Side-chain replacements in a minibinder against a Clostridium transcriptional regulator

The target was a helix-turn-helix transcriptional regulator from Clostridium.

Target sequence: VRRGGDYLSSVIKAARNLRGYTQEDLAKCIGISTRTYGRKESNPDSFTVSEIKKIAEILNVEKEIFFKNKLTVKVI

Starting binder sequence: PSRDDLVFAVMEDYVEELLRNIGDRRRLEEIVREIARRIGRALGAEPLFDRIMIITENSPRERLVIITMQFRKPSGREIAVLVPVLEPLPQ

A model of the two together, with the target as the first chain:
Amino acid sequence: VRRGGDYLSSVIKAARNLRGYTQEDLAKCIGISTRTYGRKESNPDSFTVSEIKKIAEILNVEKEIFFKNKLTVKVI
Amino acid sequence: PSRDDLVFAVMEDYVEELLRNIGDRRRLEEIVREIARRIGRALGAEPLFDRIMIITENSPRERLVIITMQFRKPSGREIAVLVPVLEPLPQ
Repeated sequence: VRRGGDYLSSVIKAARNLRGYTQEDLAKCIGISTRTYGRKESNPDSFTVSEIKKIAEILNVEKEIFFKNKLTVKVI
Repeated sequence: PSRDDLVFAVMEDYVEELLRNIGDRRRLEEIVREIARRIGRALGAEPLFDRIMIITENSPRERLVIITMQFRKPSGREIAVLVPVLEPLPQ
């Protein structure tokens, strides 16, 4: 099921901040400009499947955290 | 039990309270500080209250509270915890 933009945007932002990465750090890792990354983080329907997989790997989060469960917990 | 399991058990007690208070930022901060204290006891780590982040989204389709918390063990090792809490709303 396709995720709503609010959930994915918020989870990616939270995980990135939690790991201490900047938008620039993640943009470099997935091969896009920082400006483009910022726009996608705010409108995550625009992330490709490949980009989401790379982000999950970089942030060391399991892919189920990007699915809409009522309660999910990840200890890093 | 895993660290994820310990944190999950604490969080289960707060899911409904968090969702009920999604529109009350001060109350959410109070609830999350209490959560952080309990998780800290469960993990043997001190909560870093100044590093708590709470993101909320309250829309016709769903209520979402995302919490990040950080802790420091006596060894100096840091632990990070990410907790999305989601309630879909009826159509």

All structures and outcomes described here were computed, and none rests on a measured affinity.

The first design carried I66F, in the binder's second strand, and was a far poorer predicted binder than the starting baseline. Ile66 had rested against Ser10 and Val11 on a target helix, whereas with phenylalanine the binder could not be placed reliably. The aromatic ring was probably too large for the space between sheet and helix.

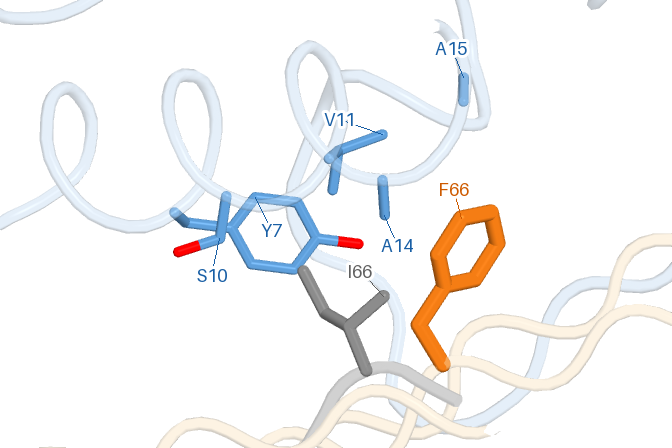
I66F beside target Tyr7, Ser10, Val11, Ala14 and Ala15, with the old side chain in gray, the new one in orange and target residues in blue. The close-ups each come from a single predicted structure, whose polar contacts are dashed; the text goes by what most predictions agree on, which may be fewer bonds.

With L86M, in the third strand, the modelled interaction became much stronger. Leu86 had touched target Lys68 and made a backbone hydrogen bond to target Lys70. Methionine kept both and also reached target Tyr7, although binder Leu82 and Pro84 lost touch with target Ala15 and Ile65, respectively. A flexible, unbranched chain may have settled more easily between the target's loop and helix. This design became the baseline.

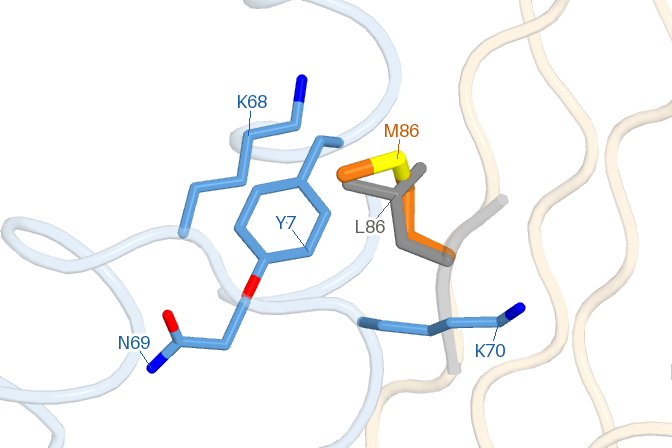
L86M with target Tyr7, Lys68, Asn69 and Lys70.

P84I, in the same strand, was predicted to be advantageous. Like proline, isoleucine lay against target Tyr7, Val11 and Thr72 and shared a backbone hydrogen bond with Thr72, but it also extended to target Glu64. Its branched hydrocarbon side chain favors an extended backbone, so it plausibly suited both the strand pairing and the largely nonpolar patch. The replacement joined L86M in the baseline.

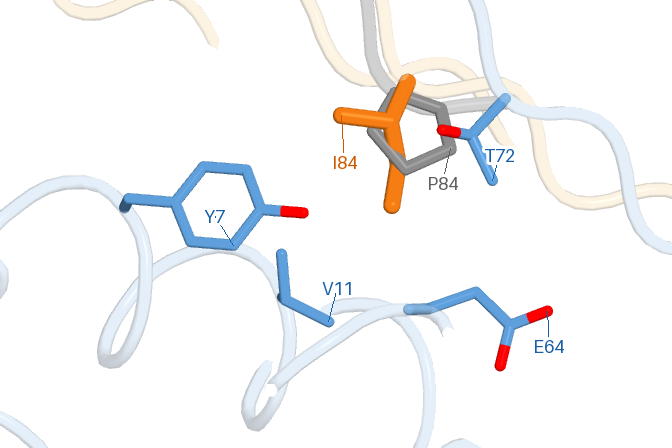
P84I with target Tyr7, Val11, Glu64 and Thr72.

Computed binding went down sharply with I66H, and the baseline stood. Histidine found no lasting partner where isoleucine had met target Ser10 and Val11, and nearby binder Thr68 came away from target Ala14 and Leu18. As with phenylalanine, a ring seemed too bulky here, and burying its polar nitrogens may have added to the cost.

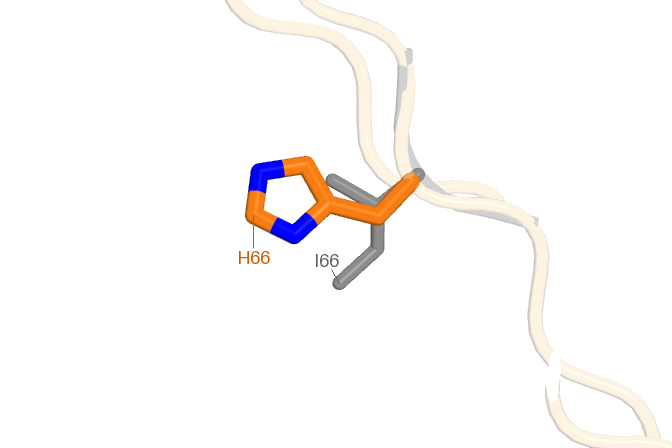
I66H, with the previous binder superimposed on the new pose.

D4E, in the binder's first helix, left the modelled interaction essentially unchanged and was not retained. Both acids touched target Val75 and hydrogen-bonded to its backbone. The longer glutamate also reached target Lys74, while binder Val7 and Met11 lost their respective contacts with target Val75 and Val73. Gains and losses may have cancelled.

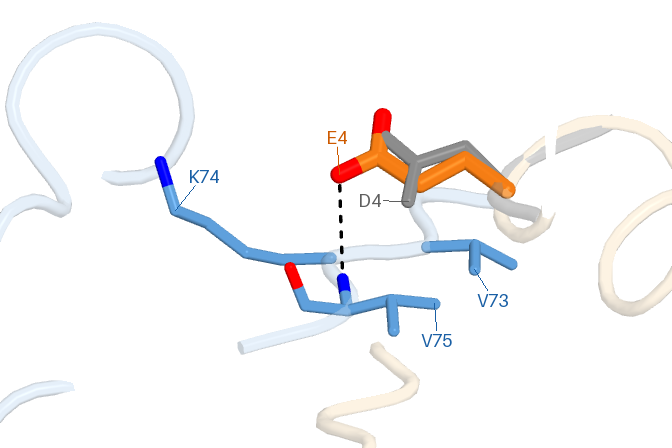
D4E with target Val73, Lys74 and Val75.

The design R3L+I84T was a much poorer predicted binder and was set aside. In the first helix, Leu3 touched target Val75 as arginine had. Thr84 kept the backbone bond to target Thr72 and added another hydrogen bond to that residue, but gave up isoleucine's packing, including that against target Tyr7 and Val11. Lost nonpolar contact was a likely cause, although the replacements were not tested separately.

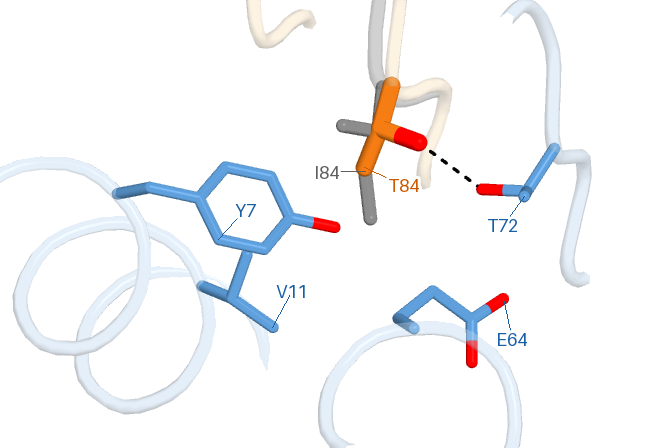
I84T with target Tyr7, Val11, Glu64 and Thr72.

E57D, in the first strand, was predicted to be tolerated without benefit, so the baseline stayed. Glu57 had lain against target Asp6, placing two negative charges together. The shorter aspartate withdrew from direct contact but remained nearby, presumably leaving any repulsion unresolved.

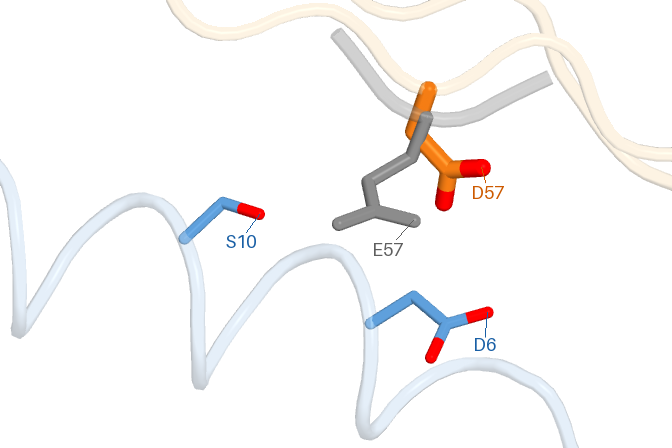
E57D with target Asp6 and Ser10.

With R3E+I84P the modelled interaction grew weaker, and neither replacement was kept. Binder Glu3 still touched target Val75. Proline preserved most of isoleucine's contacts but fell short of target Glu64, and binder Val81 parted from target Val75. The result agreed with the earlier preference for isoleucine over proline, though the charge reversal at binder position 3 could also have contributed.

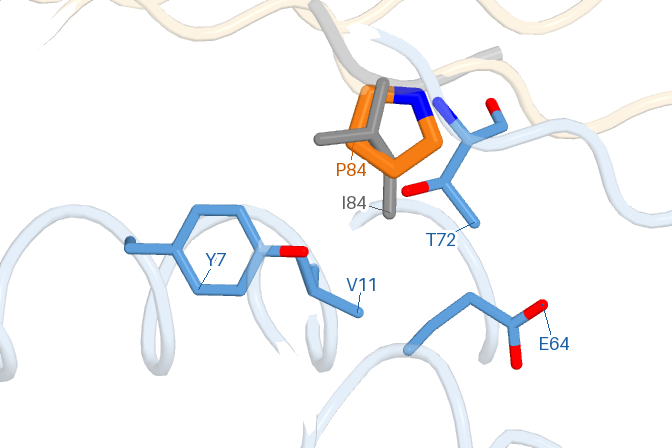
I84P with target Tyr7, Val11, Glu64 and Thr72.

L64P, in the second strand, was predicted to be damaging and was dropped. Proline touched target Tyr7 as leucine had, but elsewhere the salt bridge from binder Glu87 to target Lys70 disappeared, as did the contact of binder Met11 with target Val73. A new hydrogen bond from binder Glu57 to target Ser10 did not compensate. Proline lacks a backbone amide hydrogen and may have distorted the sheet.

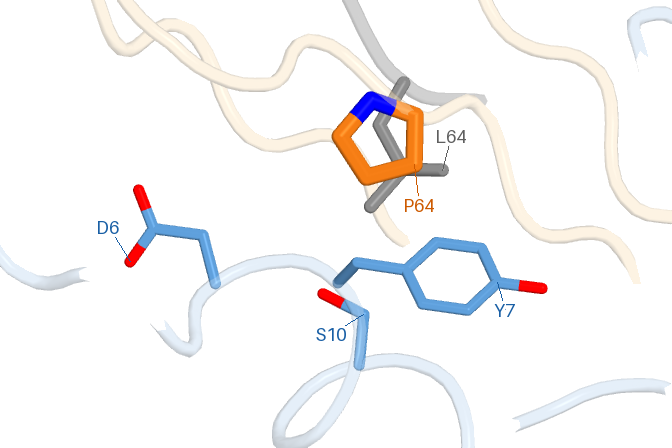
L64P with target Asp6, Tyr7 and Ser10.

Computed binding held about level with M86D, and methionine remained in the baseline. Aspartate exchanged methionine's packing against target Lys68 for a salt bridge, touched target Tyr7 and preserved the backbone bond to target Lys70. Charge pairing may have made up for the lost nonpolar surface.

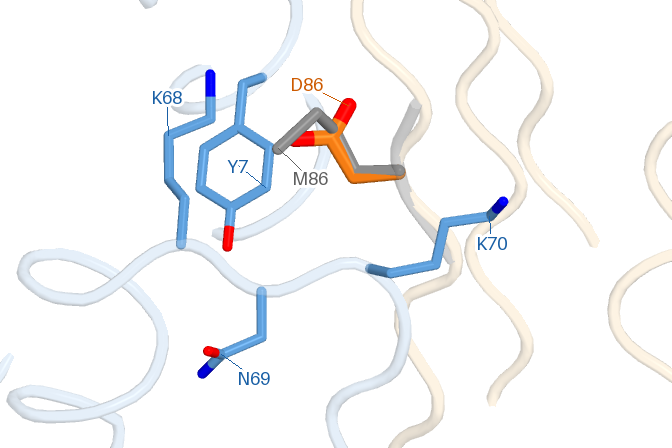
M86D with target Tyr7, Lys68, Asn69 and Lys70.

The design I66V+A80L was a better predicted binder. Val66 only grazed target Ser10, Val11 and Ala14, where isoleucine had sat firmly against the first two. In the third strand, Leu80 kept alanine's contact with target Leu18 and its backbone bond to target Ile76, and added packing against Ile76. Binder Met53 and Ile55 also reached target Lys13 and Ser10, respectively. The smaller valine may have let the sheet settle onto the helix, or leucine may have supplied useful nonpolar surface, but their shares could not be separated. Both entered the baseline.

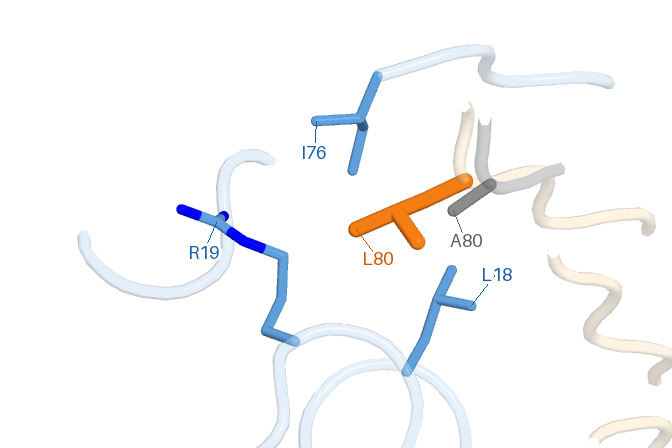
A80L with target Leu18, Arg19 and Ile76.

L80S sent computed binding down and was not adopted. Serine retained the contact with target Leu18 and the backbone bond to target Ile76, but lost leucine's packing against Ile76. A hydroxyl group may have been poorly accommodated beside these hydrophobic residues.

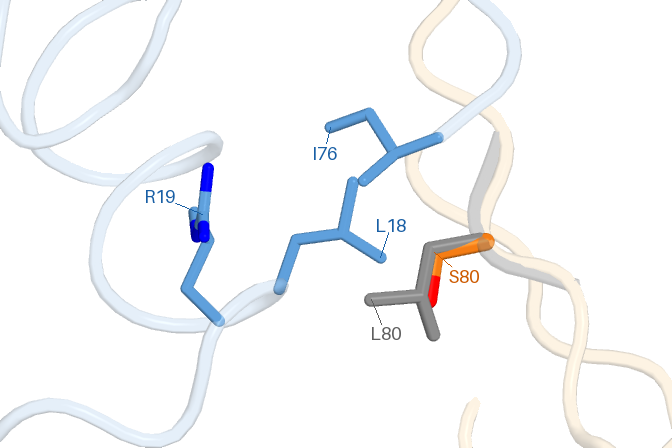
L80S with target Leu18, Arg19 and Ile76.

With M86Q the modelled interaction became far weaker, and methionine stayed. Glutamine kept methionine's contacts, touched target Tyr7 and added a hydrogen bond to the backbone of target Asn69. Elsewhere, however, binder Glu87 lost its salt bridge to target Lys70, and binder Met53 and Ile55 left target Lys13 and Ser10. The new bond may have come at the price of shifting the wider interface. Polarity alone was no explanation, since aspartate had been tolerated.

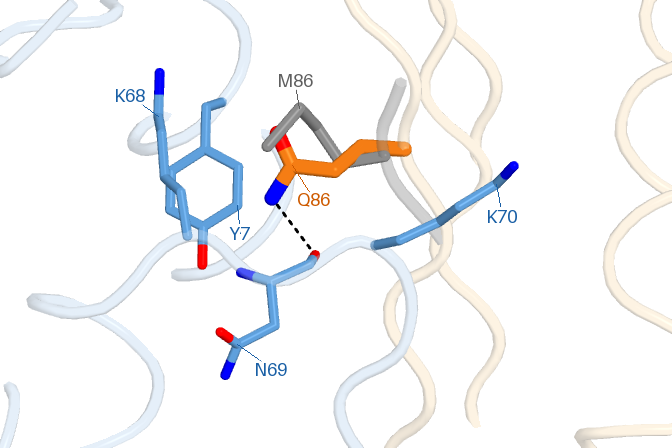
M86Q with target Tyr7, Lys68, Asn69 and Lys70.

M86D, made this time in the baseline containing Val66 and Leu80, was again predicted to be tolerated without gain and was not kept. Aspartate held the backbone bond to target Lys70 and touched target Tyr7, but neither packed against target Lys68 nor formed a salt bridge with it. That bridge was therefore apparently unnecessary for aspartate to match methionine.

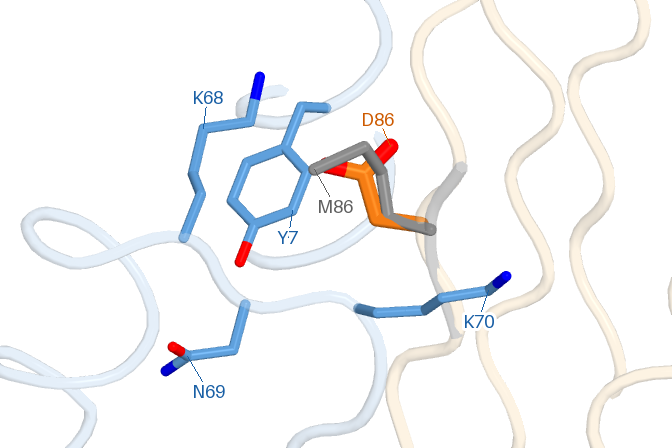
M86D beside target Tyr7, Lys68, Asn69 and Lys70.

T68L, in the second strand, was predicted to be severely damaging, leaving the baseline in place. Leucine met the same target residues as threonine, Ala14 and Leu18, but binder Met53 lost target Lys13, and binder Ile55 lost both Ser10 and Lys13. Although chemically suited to its nonpolar neighbors, the larger side chain probably propped the sheet away from the helix.

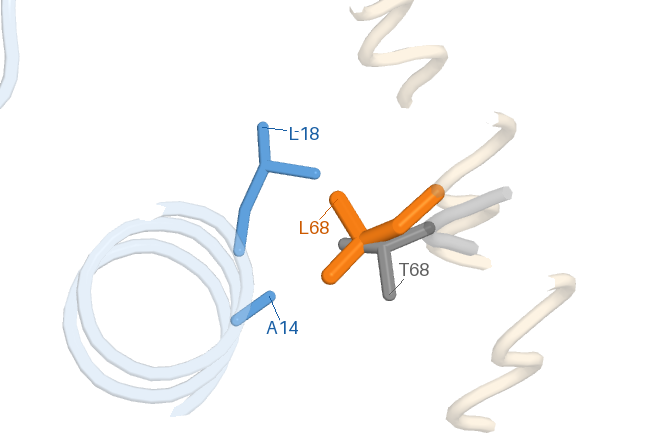
T68L with target Ala14 and Leu18.

Computed binding fell steeply with E57V+L82E, and the pair was discarded. Binder Glu57 had only brushed target Asp6, while Leu82 had paired through its backbone with target Lys74. The new design had no dependable placement, so its contacts could not be read. A charge introduced into the pairing strand near hydrophobic target residues was a plausible cause, though an effect of Val57 could not be excluded.

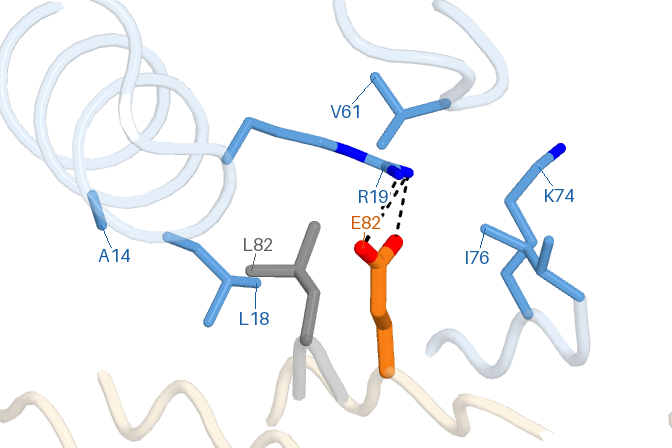
L82E with target Ala14, Leu18, Arg19, Val61, Lys74 and Ile76.

D4F+I84M gave a far poorer predicted binder and was not carried forward. Phe4 lay against target Val73, giving up aspartate's contact and hydrogen bond with target Val75. Met84 kept all of isoleucine's contacts and also touched target Glu64. Either the missing hydrogen bond or the loss of a branched, strand-favoring residue could have mattered.

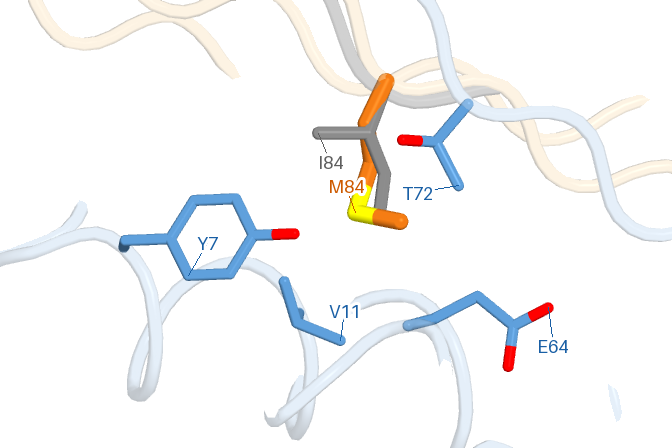
I84M with target Tyr7, Val11, Glu64 and Thr72.

With L80G the modelled interaction was about as strong as before, and leucine was retained. Glycine kept the backbone bond to target Ile76 but lost the packing against target Leu18 and Ile76. That packing thus appeared dispensable, which suggested that serine had suffered from its hydroxyl more than from its small size. It also cautioned against crediting leucine for the gain from I66V+A80L.

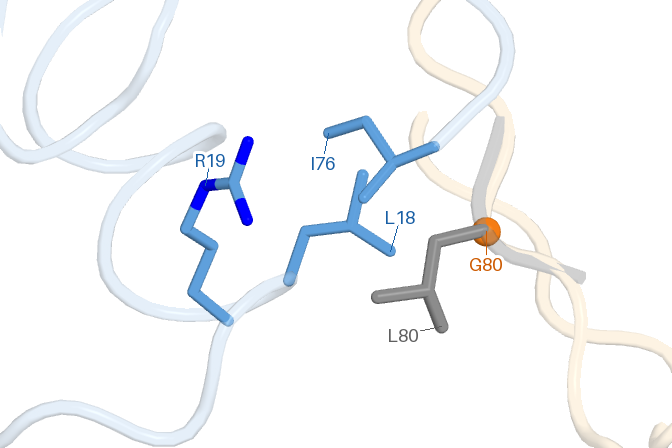
L80G with target Leu18, Arg19 and Ile76.

E12L+V81I lowered computed binding greatly, and the baseline stood. In the first helix, Leu12 settled against target Leu71, which glutamate had scarcely reached, and in the third strand Ile81 touched target Val75 as valine had. Meanwhile binder Glu16 lost its salt bridge to target Lys70, and binder Met53 and Ile55 slipped from target Lys13 and Ser10. One or both replacements may have displaced the binder enough to outweigh the added contact.

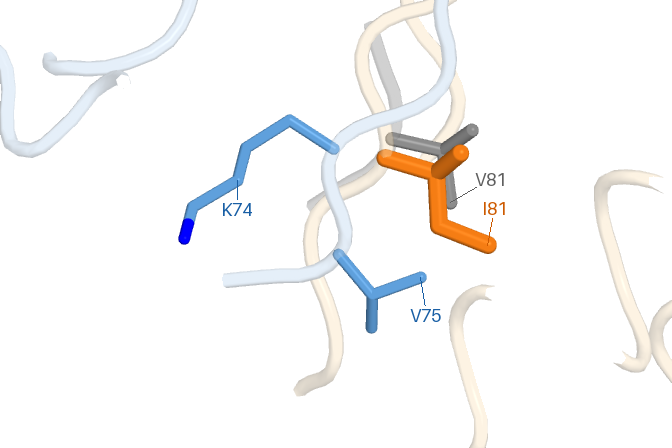
V81I with target Lys74 and Val75.

The best design overall carried I66V+A80L+P84I+L86M. It was a far better predicted binder than the starting sequence, and its interface was modelled with confidence.

Final binder sequence: PSRDDLVFAVMEDYVEELLRNIGDRRRLEEIVREIARRIGRALGAEPLFDRIMIITENSPRERLVVITMQFRKPSGREILVLVIVMEPLPQ

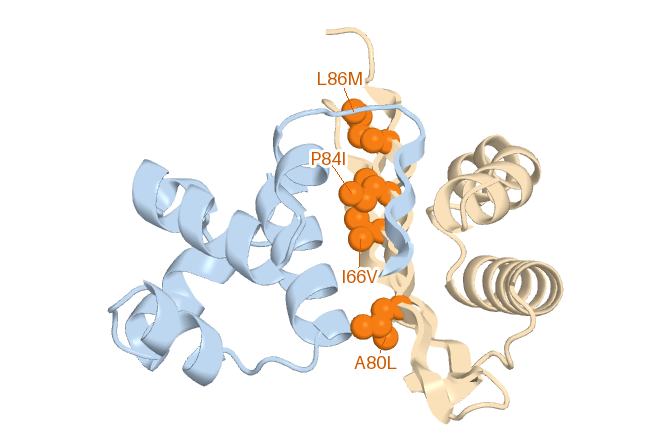
The whole final complex, with the target in pale blue, the binder in pale orange and side chains that differ from the start as orange spheres.

The predictions favored a binder whose third strand paired with the target's terminal segment, through backbone hydrogen bonds from binder positions 80, 82, 84 and 86 to target Ile76, Lys74, Thr72 and Lys70. Position 84 did best with branched, nonpolar isoleucine against target Tyr7 and Val11. Position 86 preferred methionine or aspartate to leucine or glutamine, a pattern that no single contact explained. Position 80 accepted leucine or glycine more readily than serine. On the binder's first helix, the favored design kept Asp4 bonded to the backbone of target Val75 and hydrophobic residues at 7, 8, 11 and 15 over target Leu71, Val73 and Val75. Binder Glu16 and Glu87 both paired with target Lys70.

Against the target helix, the predictions favored compact side chains, valine or isoleucine at binder position 66 and threonine at 68, with Met53 and Ile55 lying close on the helix. They disfavored rings at 66, the bulkier leucine at 68 and proline at 64. Glutamate at 82, threonine or methionine at 84, phenylalanine at 4, leucine at 12 and isoleucine at 81 were also suspect, although each was seen only alongside another replacement. An added local contact was generally worth little in these predictions when the rest of the interface loosened around it.